A binder for this site on CutA, a periplasmic divalent cation tolerance protein from Candidatus Omnitrophota, faces mixed chemistry. Exposed aromatic rings lie beside acidic side chains and a loop offering backbone hydrogen bonds, so covering the greasy surface risks stripping water from polar groups.

The target sequence is: MKYCMVFMTAPQGPEARSLADMLLKKRLCACVNIVKGMASFFWWQGRIDAARESLLIAKTEQRLLKKIVREVRRVHSYSVCEIIAMPIVAGSAPYLEWISASLRKGRTA

The starting antibody Fv is: VH: QVQLKESGPDLVQPSQTLSLTCTVSGFSLTSYHVHWVRQPPGKGLEWVGTLGNAGATYYNSALKSRLSISRDTSKNQVFLKLSSLETEDTAMYYCTRPSSLHRYARAFEYWGQGTSVTVSS VL: DIQMTQTTSSLSASLGDRVTFSCRASQDISNYVNWYQQKPDGTVKLLIFYAKKLQSGVPSRFSGSGSGTDYSLTIANLEQEDFATYFCQQAYNLHLTFGSGTKLEIK

In silico complex, binder last:
């Protein structure tokens, strides 16, 4: 099984929790970490600008990435969503197995 | 450049269905979210609902049971339907688009002129 | 839902004056507040976004301030075109809400 971490951003506030809840209820992710108060720096109208955002880190199987992108784009307040993934090259076997078990419908960890 | 224009009937009766059209130009409906906002006479602005650029809809919970928002991307049109009209639905109706594709997506830079709707017997 | 309270329904001022509009959120909204001008004909214009950022094309006599729950819009050197109604709006949660507005009238 190929596993990945999915990084997503959202405005600071309740949207990050709503995205996490949607992904978990649909069994698209086993776990979502939310880091509040992230300082984002970015180009805006020819200048470097700043805003506060939340970072979401989801753990899942790579096979679900296309569906995750589609479902997040449907509900995200941004028209262009930051959704990027990195492969999990190694991890503790029990944890990786727990990810797969959590993605199966009707199963509890 | 970027323009939004609302159109539809100015007088409708209670219990009927309101049908409004927002015609856009200068951008694609598949690129930006479009919002509907209304203002009852002498009152503040009220968000009605959102059509996301990916086609999903979000509705104000107070209106959700009577509200439908849809689009025709080839005609650059967004539609609002509000059923079972009440006199309290009398308002100026606007469509809006945000400033940005990403951050600041809930700051509405572009507004239509608005269309006045009266719900009266 | 987040309530946005503008307790003053109208203000009177003269040309050249400095005026400040107040808006209070029912919770901390982390500078996710926007300000709009509505002319008597119903046209609406974005003035300030993210609490303090001036929208392109808006005169520099407009400014935003505040943090947490309390936010303000200030107009310096009032001009004739500035007599309008001003609304705040929270952009913190998905259920967007606006203040009731403050009308600026000629004294």
């Amino acid at each position: 099984m190929k596993y990945c971490m999915v990084f997503m951003t959202a405005p600071q506030g309740p949207e990050a929790r709503s995205l996490a809840d949607m992904l978990l209820k649909k069994r698209l992710c086993a776990c979502v970490n939310i880091v509040k108060g992230m300082a984002s720096f970015f180009w805006w109208q020819g200048r470097i600008d700043a805003a506060r955002e939340s970072l979401l880190i989801a753990k899942t199987e790579q096979r679900l990435l296309k569906k995750i992108v589609r479902e997040v784009r449907r509900v995200h307040s941004y028209s262009v969503c930051e959704i990027i993934a990195m492969p999990i090259v190694a991890g503790s076997a029990p944890y990786l197995e727990w990810i797969s078990a959590s993605l199966r419908k009707g199963r509890t960890a | 450049q970027v323009q939004l224009k609302e159109s539809g009937p100015d007088l409708v009766q209670p219990s009927q269905t309101l049908s409004l059209t927002c015609t856009v130009s200068g951008f694609s409906l598949t690129s930006y979210h479009v919002h509907w906002v209304r203002q009852p006479p002498g009152k503040g602005l009220e968000w009605v609902g959102t059509l996301g650029n990916a086609g999903a809809t979000y509705y104000n919970s107070a209106l959700k049971s009577r509200l439908s928002i849809s689009r025709d991307t080839s005609k650059n049109q967004v539609f609002l339907k509000l059923s079972s009209l009440e006199t309290e639905d009398t308002a100026m109706y606007y469509c809006t688009r945000p400033s940005s594709l990403h951050r600041y997506a809930r700051a509405f830079e572009y507004w239509g002129q608005g269309t006045s709707v009266t719900v009266s017997s | 839902d987040i309530q946005m309270t503008q307790t003053t329904s109208s203000l009177s001022a003269s040309l050249g004056d400095r005026v400040t509009f107040s808006c209070r959120a029912s919770q901390d909204i982390s500078n996710y507040v926007n300000w709009y001008q509505q002319k008597p004909d119903g046209t609406v214009k974005l003035l300030i976004f993210y609490a303090k950022k001036l929208q392109s094309g808006v005169p520099s006599r407009f400014s935003g301030s505040g943090s947490g729950t309390d936010y303000s819009l200030t107009i310096a050197n009032l001009e004739q075109e500035d007599f309008a109604t001003y609304f705040c709006q929270q952009a913190y949660n998905l259920h967007l809400t606006f203040g009731s507005g403050t009308k600026l009238e000629i004294k």

All structures here are modeled, and the effects on binding are estimates that no experiment has tested. Numbering runs sequentially along each chain. Binder residues are marked heavy-chain or light-chain, and unmarked residues belong to the target.

At the start, heavy-chain Y58 hydrogen-bonds to the R74 and V75 backbone, heavy-chain S99 grazes W44, heavy-chain S100 rests on it, and heavy-chain R103 pairs with E53. Are heavy-chain Y58R, S99Y, S100G and R103K together likely to hurt the interaction? No, it is predicted to stay about the same, and they are set aside. The new tyrosine meets W44 and the glycine bonds to V80, but heavy-chain R58 has no steady partner and heavy-chain L101 loses its backbone bonds. Gains and losses may cancel.

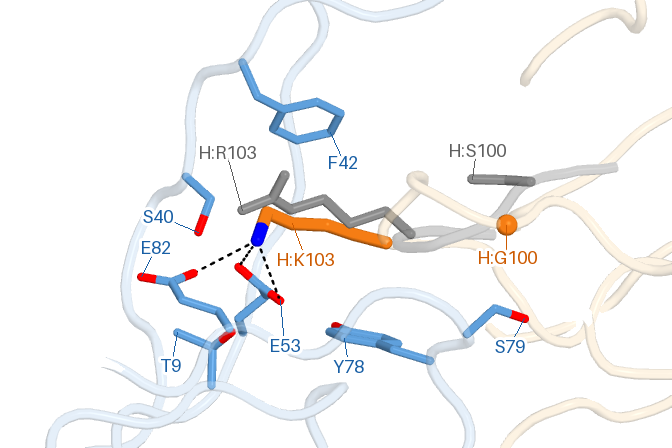
Heavy-chain R103K and S100G near F42, E53 and S79, with old side chains gray, new ones orange and target residues blue. These views use one predicted model apiece and draw its polar contacts as dashes; the description keeps to bonds found in a majority of the models.

Heavy-chain H33 in CDR-H1 hydrogen-bonds to H76, S77 and S79, while heavy-chain L101 in CDR-H3 pairs backbones with S79 and V80. Are heavy-chain H33L and L101M bad news? Yes, predicted binding suffers greatly, and the starting design stays. No reliable pose emerges. Losing the polar histidine ring is a plausible cause, though neither substitution is tested alone.

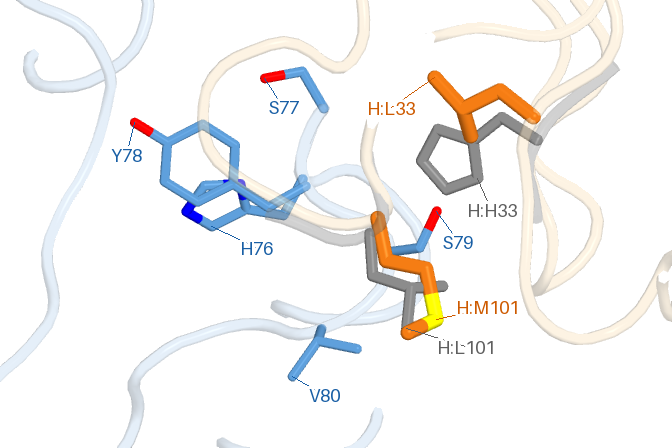
Heavy-chain L101M and H33L beside the target loop from H76 to V80.

Heavy-chain L101 lies against S79 and V80, and light-chain F49, in the framework, against W44. Would binding be better or worse after heavy-chain L101F and light-chain F49Y? Neither, it is expected to be similar, so neither is kept. The tyrosine hydrogen-bonds to W44 without evident benefit. The phenylalanine retains both backbone bonds, which may matter more than its side chain.

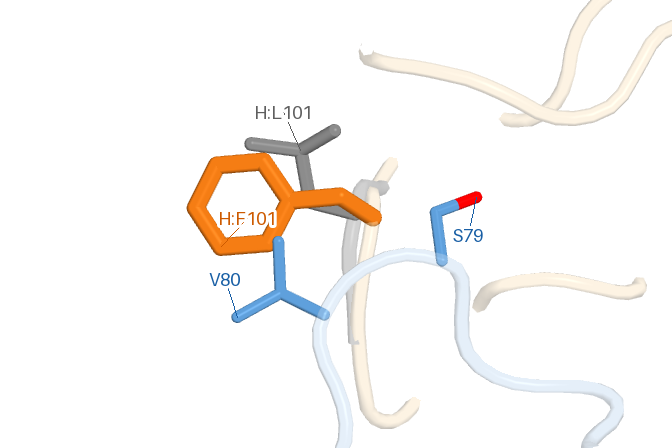
Heavy-chain L101F with S79 and V80.

Light-chain N93 in CDR-L3 touches P14. Assume light-chain N93H is introduced: is binding predicted to drop? No, it is predicted to stay level, and asparagine remains. Histidine touches the same proline, apparently adding nothing.

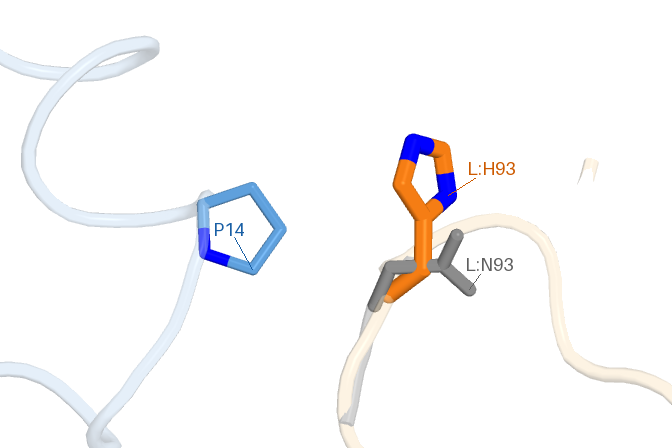
Light-chain N93H with P14.

Heavy-chain Y104 in CDR-H3 sits against F42 and W44 and hydrogen-bonds to D49. Should the heavy-chain Y104F variant bind worse? No, it is predicted to bind better and becomes the best design so far. The ring gives up the hydrogen bond, keeps both aromatic partners and adds A51. This patch seems to reward nonpolar packing more than a hydroxyl that must shed water.

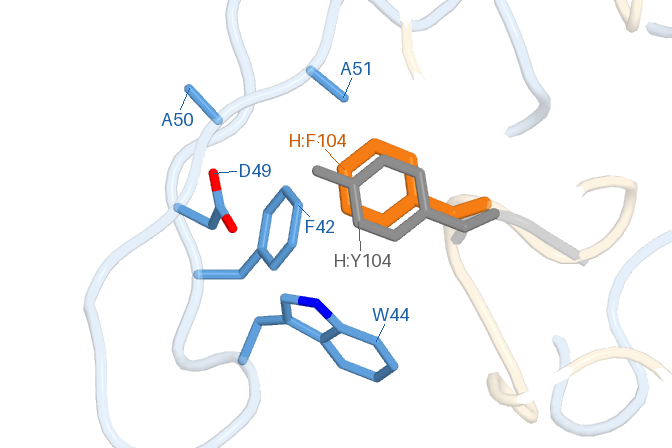
Heavy-chain Y104F among F42, W44, D49 and A51.

Heavy-chain A56 in CDR-H2 touches R74. Is heavy-chain A56W likely to hurt the interaction? Yes, the predicted loss is large, so alanine stays. The variant cannot be placed with confidence, perhaps because an indole will not fit where a methyl group does.

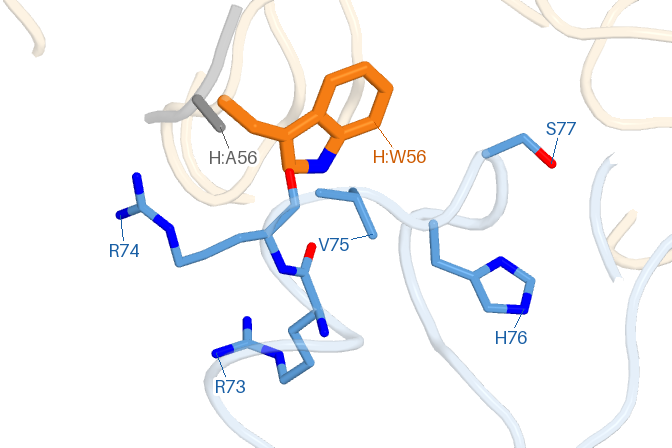
Heavy-chain A56W laid onto the earlier pose, near R73, R74 and V75.

Heavy-chain H33, N53 and L101 all hydrogen-bond to the loop around S79, while heavy-chain G52 has no steady contact. Are heavy-chain H33N, G52K, N53P and L101Y bad news? Yes, modeled binding suffers, and the set is dropped. The lysine reaches the V75 and H76 backbone, but the other three positions lose their loop bonds. The tyrosine moves to F42 and W44, which heavy-chain F104 vacates, suggesting that two useful anchors are disturbed.

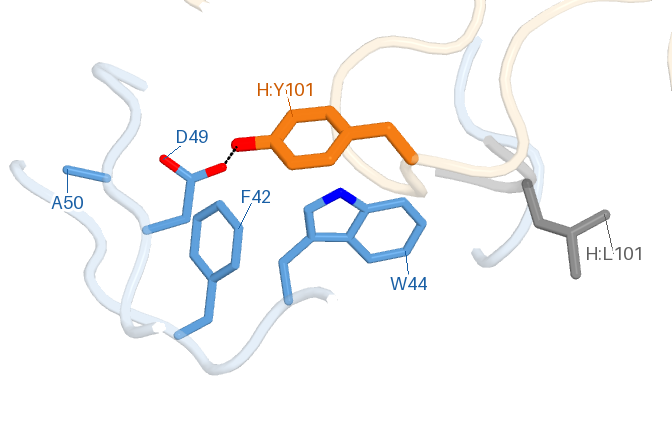
Heavy-chain L101Y near F42, W44 and D49, with the old binder laid onto the new pose.

Heavy-chain L101 holds the S79 and V80 backbone, and heavy-chain R103 lies on F42 with salt bridges to E53 and E82. Would binding be better or worse after heavy-chain L101P and R103Y? Neither, the prediction is similar, and the pair is not adopted. Proline preserves the backbone bonds, and tyrosine lies against F42 and E53. Its broad ring may make up for the lost salt bridges.

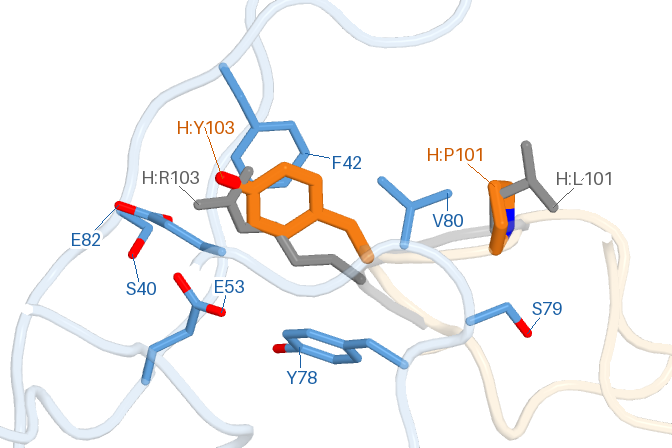
Heavy-chain R103Y and L101P with F42, E53, V80 and E82.

Heavy-chain N53 bonds to S79, heavy-chain S99 grazes W44, heavy-chain H102 touches Y78 and bonds to V80, and heavy-chain F104 covers the aromatic patch. Assume heavy-chain N53P, S99T, H102F and F104H are introduced: is binding predicted to drop? Yes, it is, and all are discarded. The new histidine bonds to D49 but leaves F42, W44 and A51, while the proline and phenylalanine lack their predecessors' hydrogen bonds. Any of these losses could contribute.

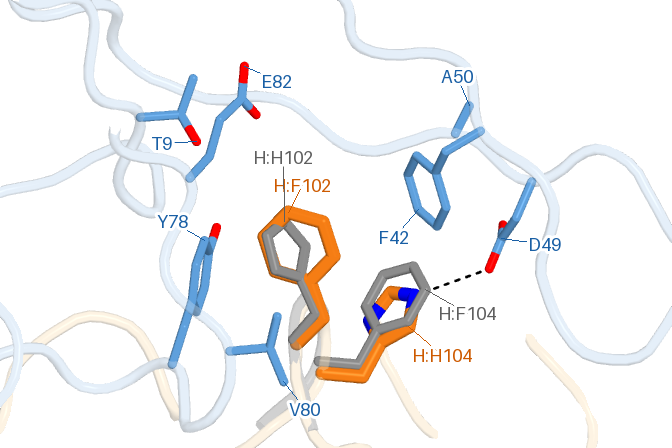
Heavy-chain H102F and F104H with F42, D49, Y78 and E82.

Heavy-chain G52 in CDR-H2 has no steady partner, and heavy-chain S100 rests on W44. Should the variant with heavy-chain G52F and S100G bind worse than the best design so far? Yes, it is predicted to, and it is set aside. The phenylalanine covers R74, V75 and H76, but heavy-chain Y58 leaves V75, heavy-chain H33 loses a bond to S79, and the glycine only brushes W44. These costs may outweigh the added surface.

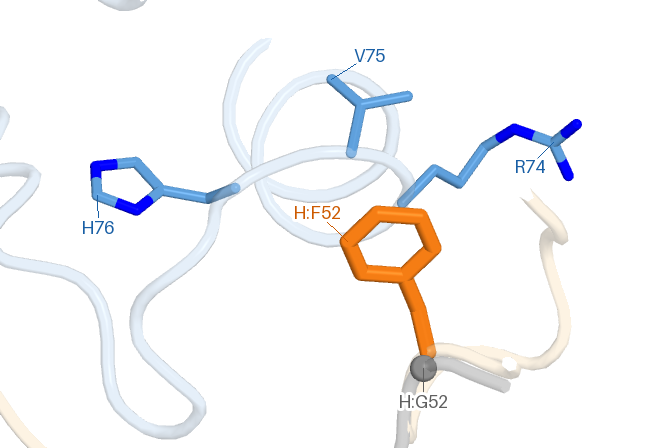
Heavy-chain G52F with R74, V75 and H76.

Heavy-chain L101 pairs with S79 and V80, while light-chain N93 now only skims P14. Are heavy-chain L101P and light-chain N93F likely to hurt? No, the modeled interaction stays about the same, and nothing is carried forward. Proline again keeps the backbone bonds, and phenylalanine settles on P14, a contact that seems to be worth little.

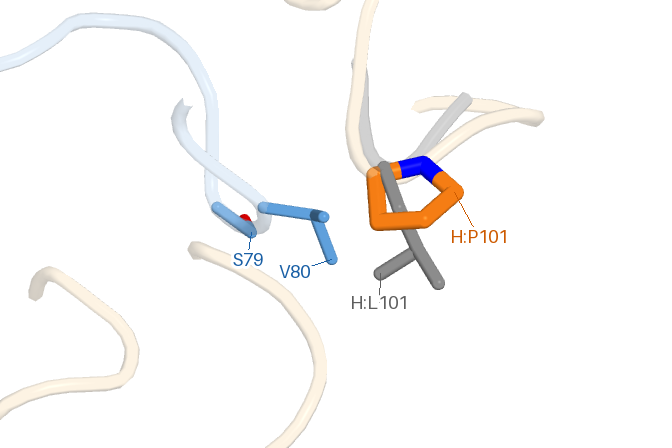
Heavy-chain L101P with S79 and V80.

Heavy-chain Y58 in CDR-H2 leans on V75, and heavy-chain L101 on S79 and V80. Are heavy-chain Y58D and L101S bad news? No, predicted binding rises, and both join the best design so far. Serine maintains the backbone bonds and the V80 contact, while aspartate has no steady partner. The contacts do not explain this gain.

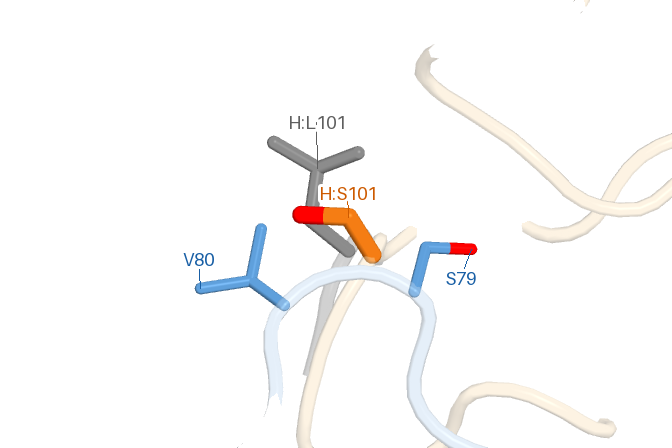
Heavy-chain L101S with S79 and V80.

Heavy-chain R103 bridges to E53 and E82, and light-chain L94 in CDR-L3 touches E15. Would binding be better or worse after heavy-chain R103K and light-chain L94I? Worse, by prediction, so neither stays. Lysine retains both salt bridges and adds Y78, and isoleucine still meets E15, leaving no obvious cause.

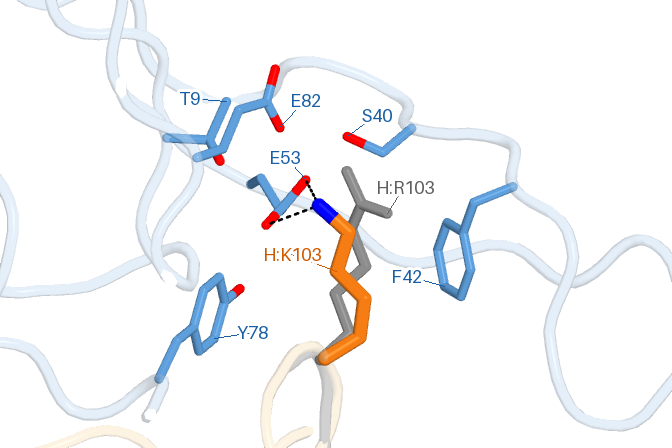
Heavy-chain R103K with F42, E53, Y78 and E82.

Assume heavy-chain R103K is introduced alone, replacing the same arginine against F42, E53 and E82. Is binding predicted to drop? Yes, it is, and arginine is retained. Lysine makes the same contacts as in the previous step, so it can cause a loss without the light-chain substitution. Since charge is conserved, the flat guanidinium group may simply fit this surface better than an amine.

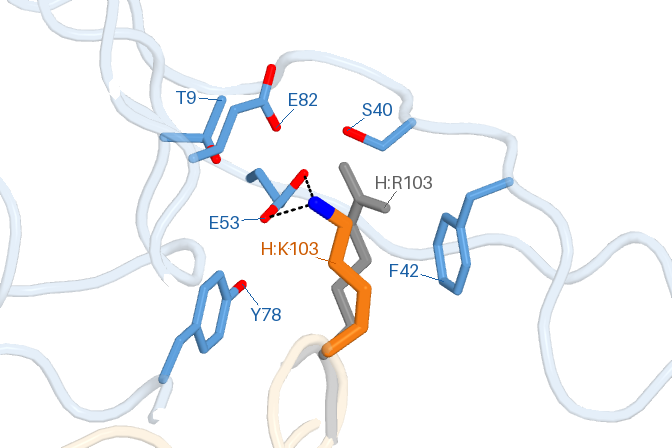
Heavy-chain R103K near S40, F42, E53 and E82.

Heavy-chain S100 touches W44, and heavy-chain H102 touches Y78. Should the variant with heavy-chain S100L and H102M bind worse? Yes, it is expected to bind far worse and is dropped. Both contacts survive and methionine adds V80, so lost contacts offer no explanation. CDR-H3 may need a small or polar residue at one of these positions to hold its shape.

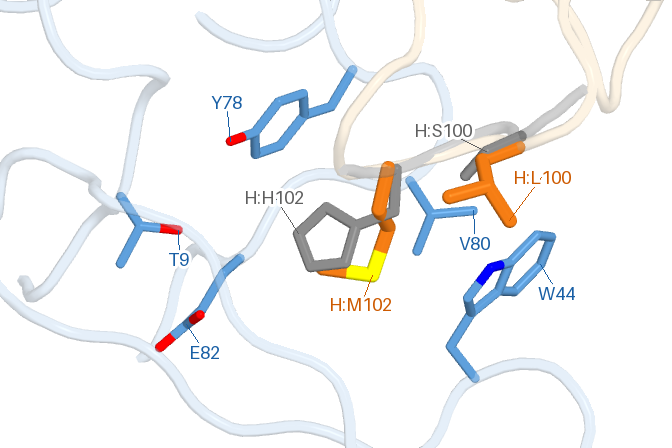
Heavy-chain H102M and S100L with W44, Y78 and V80.

Heavy-chain S31 skims S79, heavy-chain S100 meets W44, light-chain Y92 spans Q12, G13 and P14, and light-chain L94 touches E15. Are heavy-chain S31Y and S100A with light-chain Y92N and L94I likely to hurt? Yes, predicted binding falls sharply, and none is kept. There is no dependable pose to inspect. Removing the broad light-chain tyrosine could be costly, but the four effects cannot be separated.

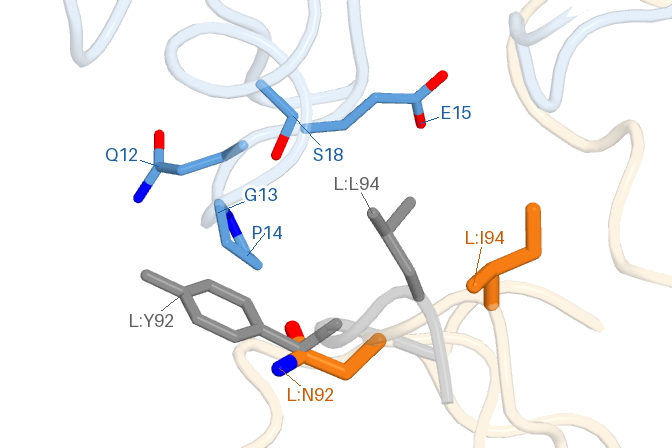
Light-chain Y92N and L94I with Q12, G13, P14 and E15.

Heavy-chain G52 lacks a steady contact, heavy-chain S101 pairs with S79 and V80, heavy-chain R103 bridges to E53 and E82, and light-chain K53 in CDR-L2 bridges to D49. Are heavy-chain G52F, S101P and R103Y with light-chain K53H bad news? No, predicted binding rises, and all four are carried forward. Phenylalanine covers R74, V75 and H76, proline keeps the backbone bonds, tyrosine lies on F42 and E53, and histidine hydrogen-bonds to D49. Packing plausibly compensates for the lost salt bridges, though no single substitution can take the credit. Unlike its earlier appearance, heavy-chain F52 now comes with heavy-chain S100 and D58, so context may matter.

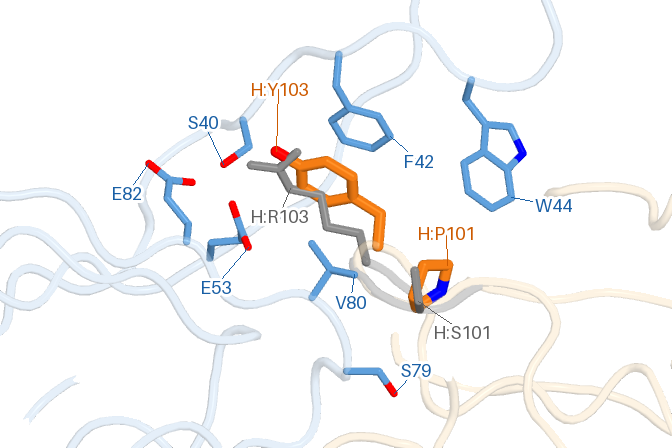
Heavy-chain R103Y and S101P with F42, E53, S79 and V80.

Heavy-chain A54 touches R73 and R74, heavy-chain Y103 covers F42 and E53, light-chain Y32 meets P11, Q12 and the R52 backbone, and light-chain F49 rests on W44. Would binding be better or worse after heavy-chain A54S and Y103P with light-chain Y32R and F49V? Far worse, by prediction, so the set is discarded. The binder's placement becomes uncertain, possibly because three contacting aromatic rings vanish at once.

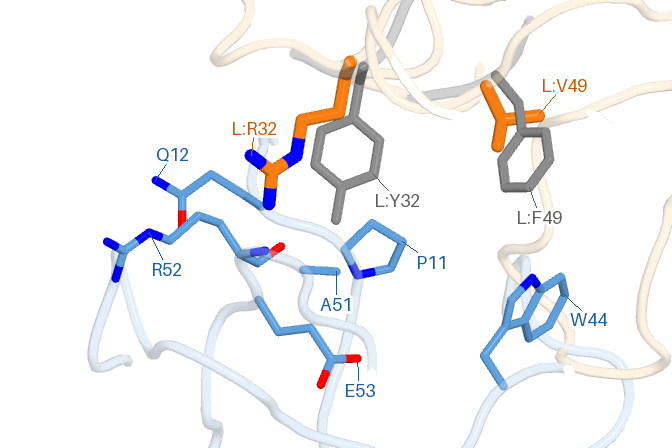
Light-chain Y32R and F49V laid onto the earlier pose, near P11, Q12, W44 and R52.

The best design overall carries heavy-chain G52F, Y58D, L101P, R103Y and Y104F with light-chain K53H. It is predicted to bind far better than the start, with moderate confidence in its modeled interface.

Its sequence is: VH: QVQLKESGPDLVQPSQTLSLTCTVSGFSLTSYHVHWVRQPPGKGLEWVGTLFNAGATDYNSALKSRLSISRDTSKNQVFLKLSSLETEDTAMYYCTRPSSPHYFARAFEYWGQGTSVTVSS VL: DIQMTQTTSSLSASLGDRVTFSCRASQDISNYVNWYQQKPDGTVKLLIFYAKHLQSGVPSRFSGSGSGTDYSLTIANLEQEDFATYFCQQAYNLHLTFGSGTKLEIK

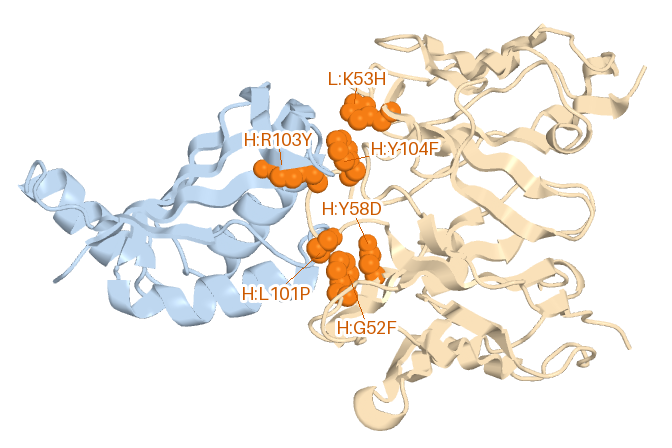
The whole final complex, with the target pale blue, the binder pale orange and side chains that differ from the start as orange spheres.

The predictions favor aromatic cover for F42, W44 and A51, most clearly from heavy-chain F104, with light-chain F49 alongside. They also favor keeping hydrogen bonds to the loop from H76 to V80 through heavy-chain H33, N53 and H102 and the backbone of heavy-chain position 101, where leucine, phenylalanine, serine and proline all preserve the pairing. Heavy-chain position 103 appears to suit a flat group, arginine or tyrosine, better than lysine. Heavy-chain F52 can cover R74 to H76 in a suitable setting, while light-chain Y32 and Y92 cover P11 to P14.

The predictions argue against great bulk at heavy-chain position 56. Less directly, because the substitutions come in groups, they discourage replacing heavy-chain H33, S100 or H102, or stripping aromatic rings from the light-chain interface.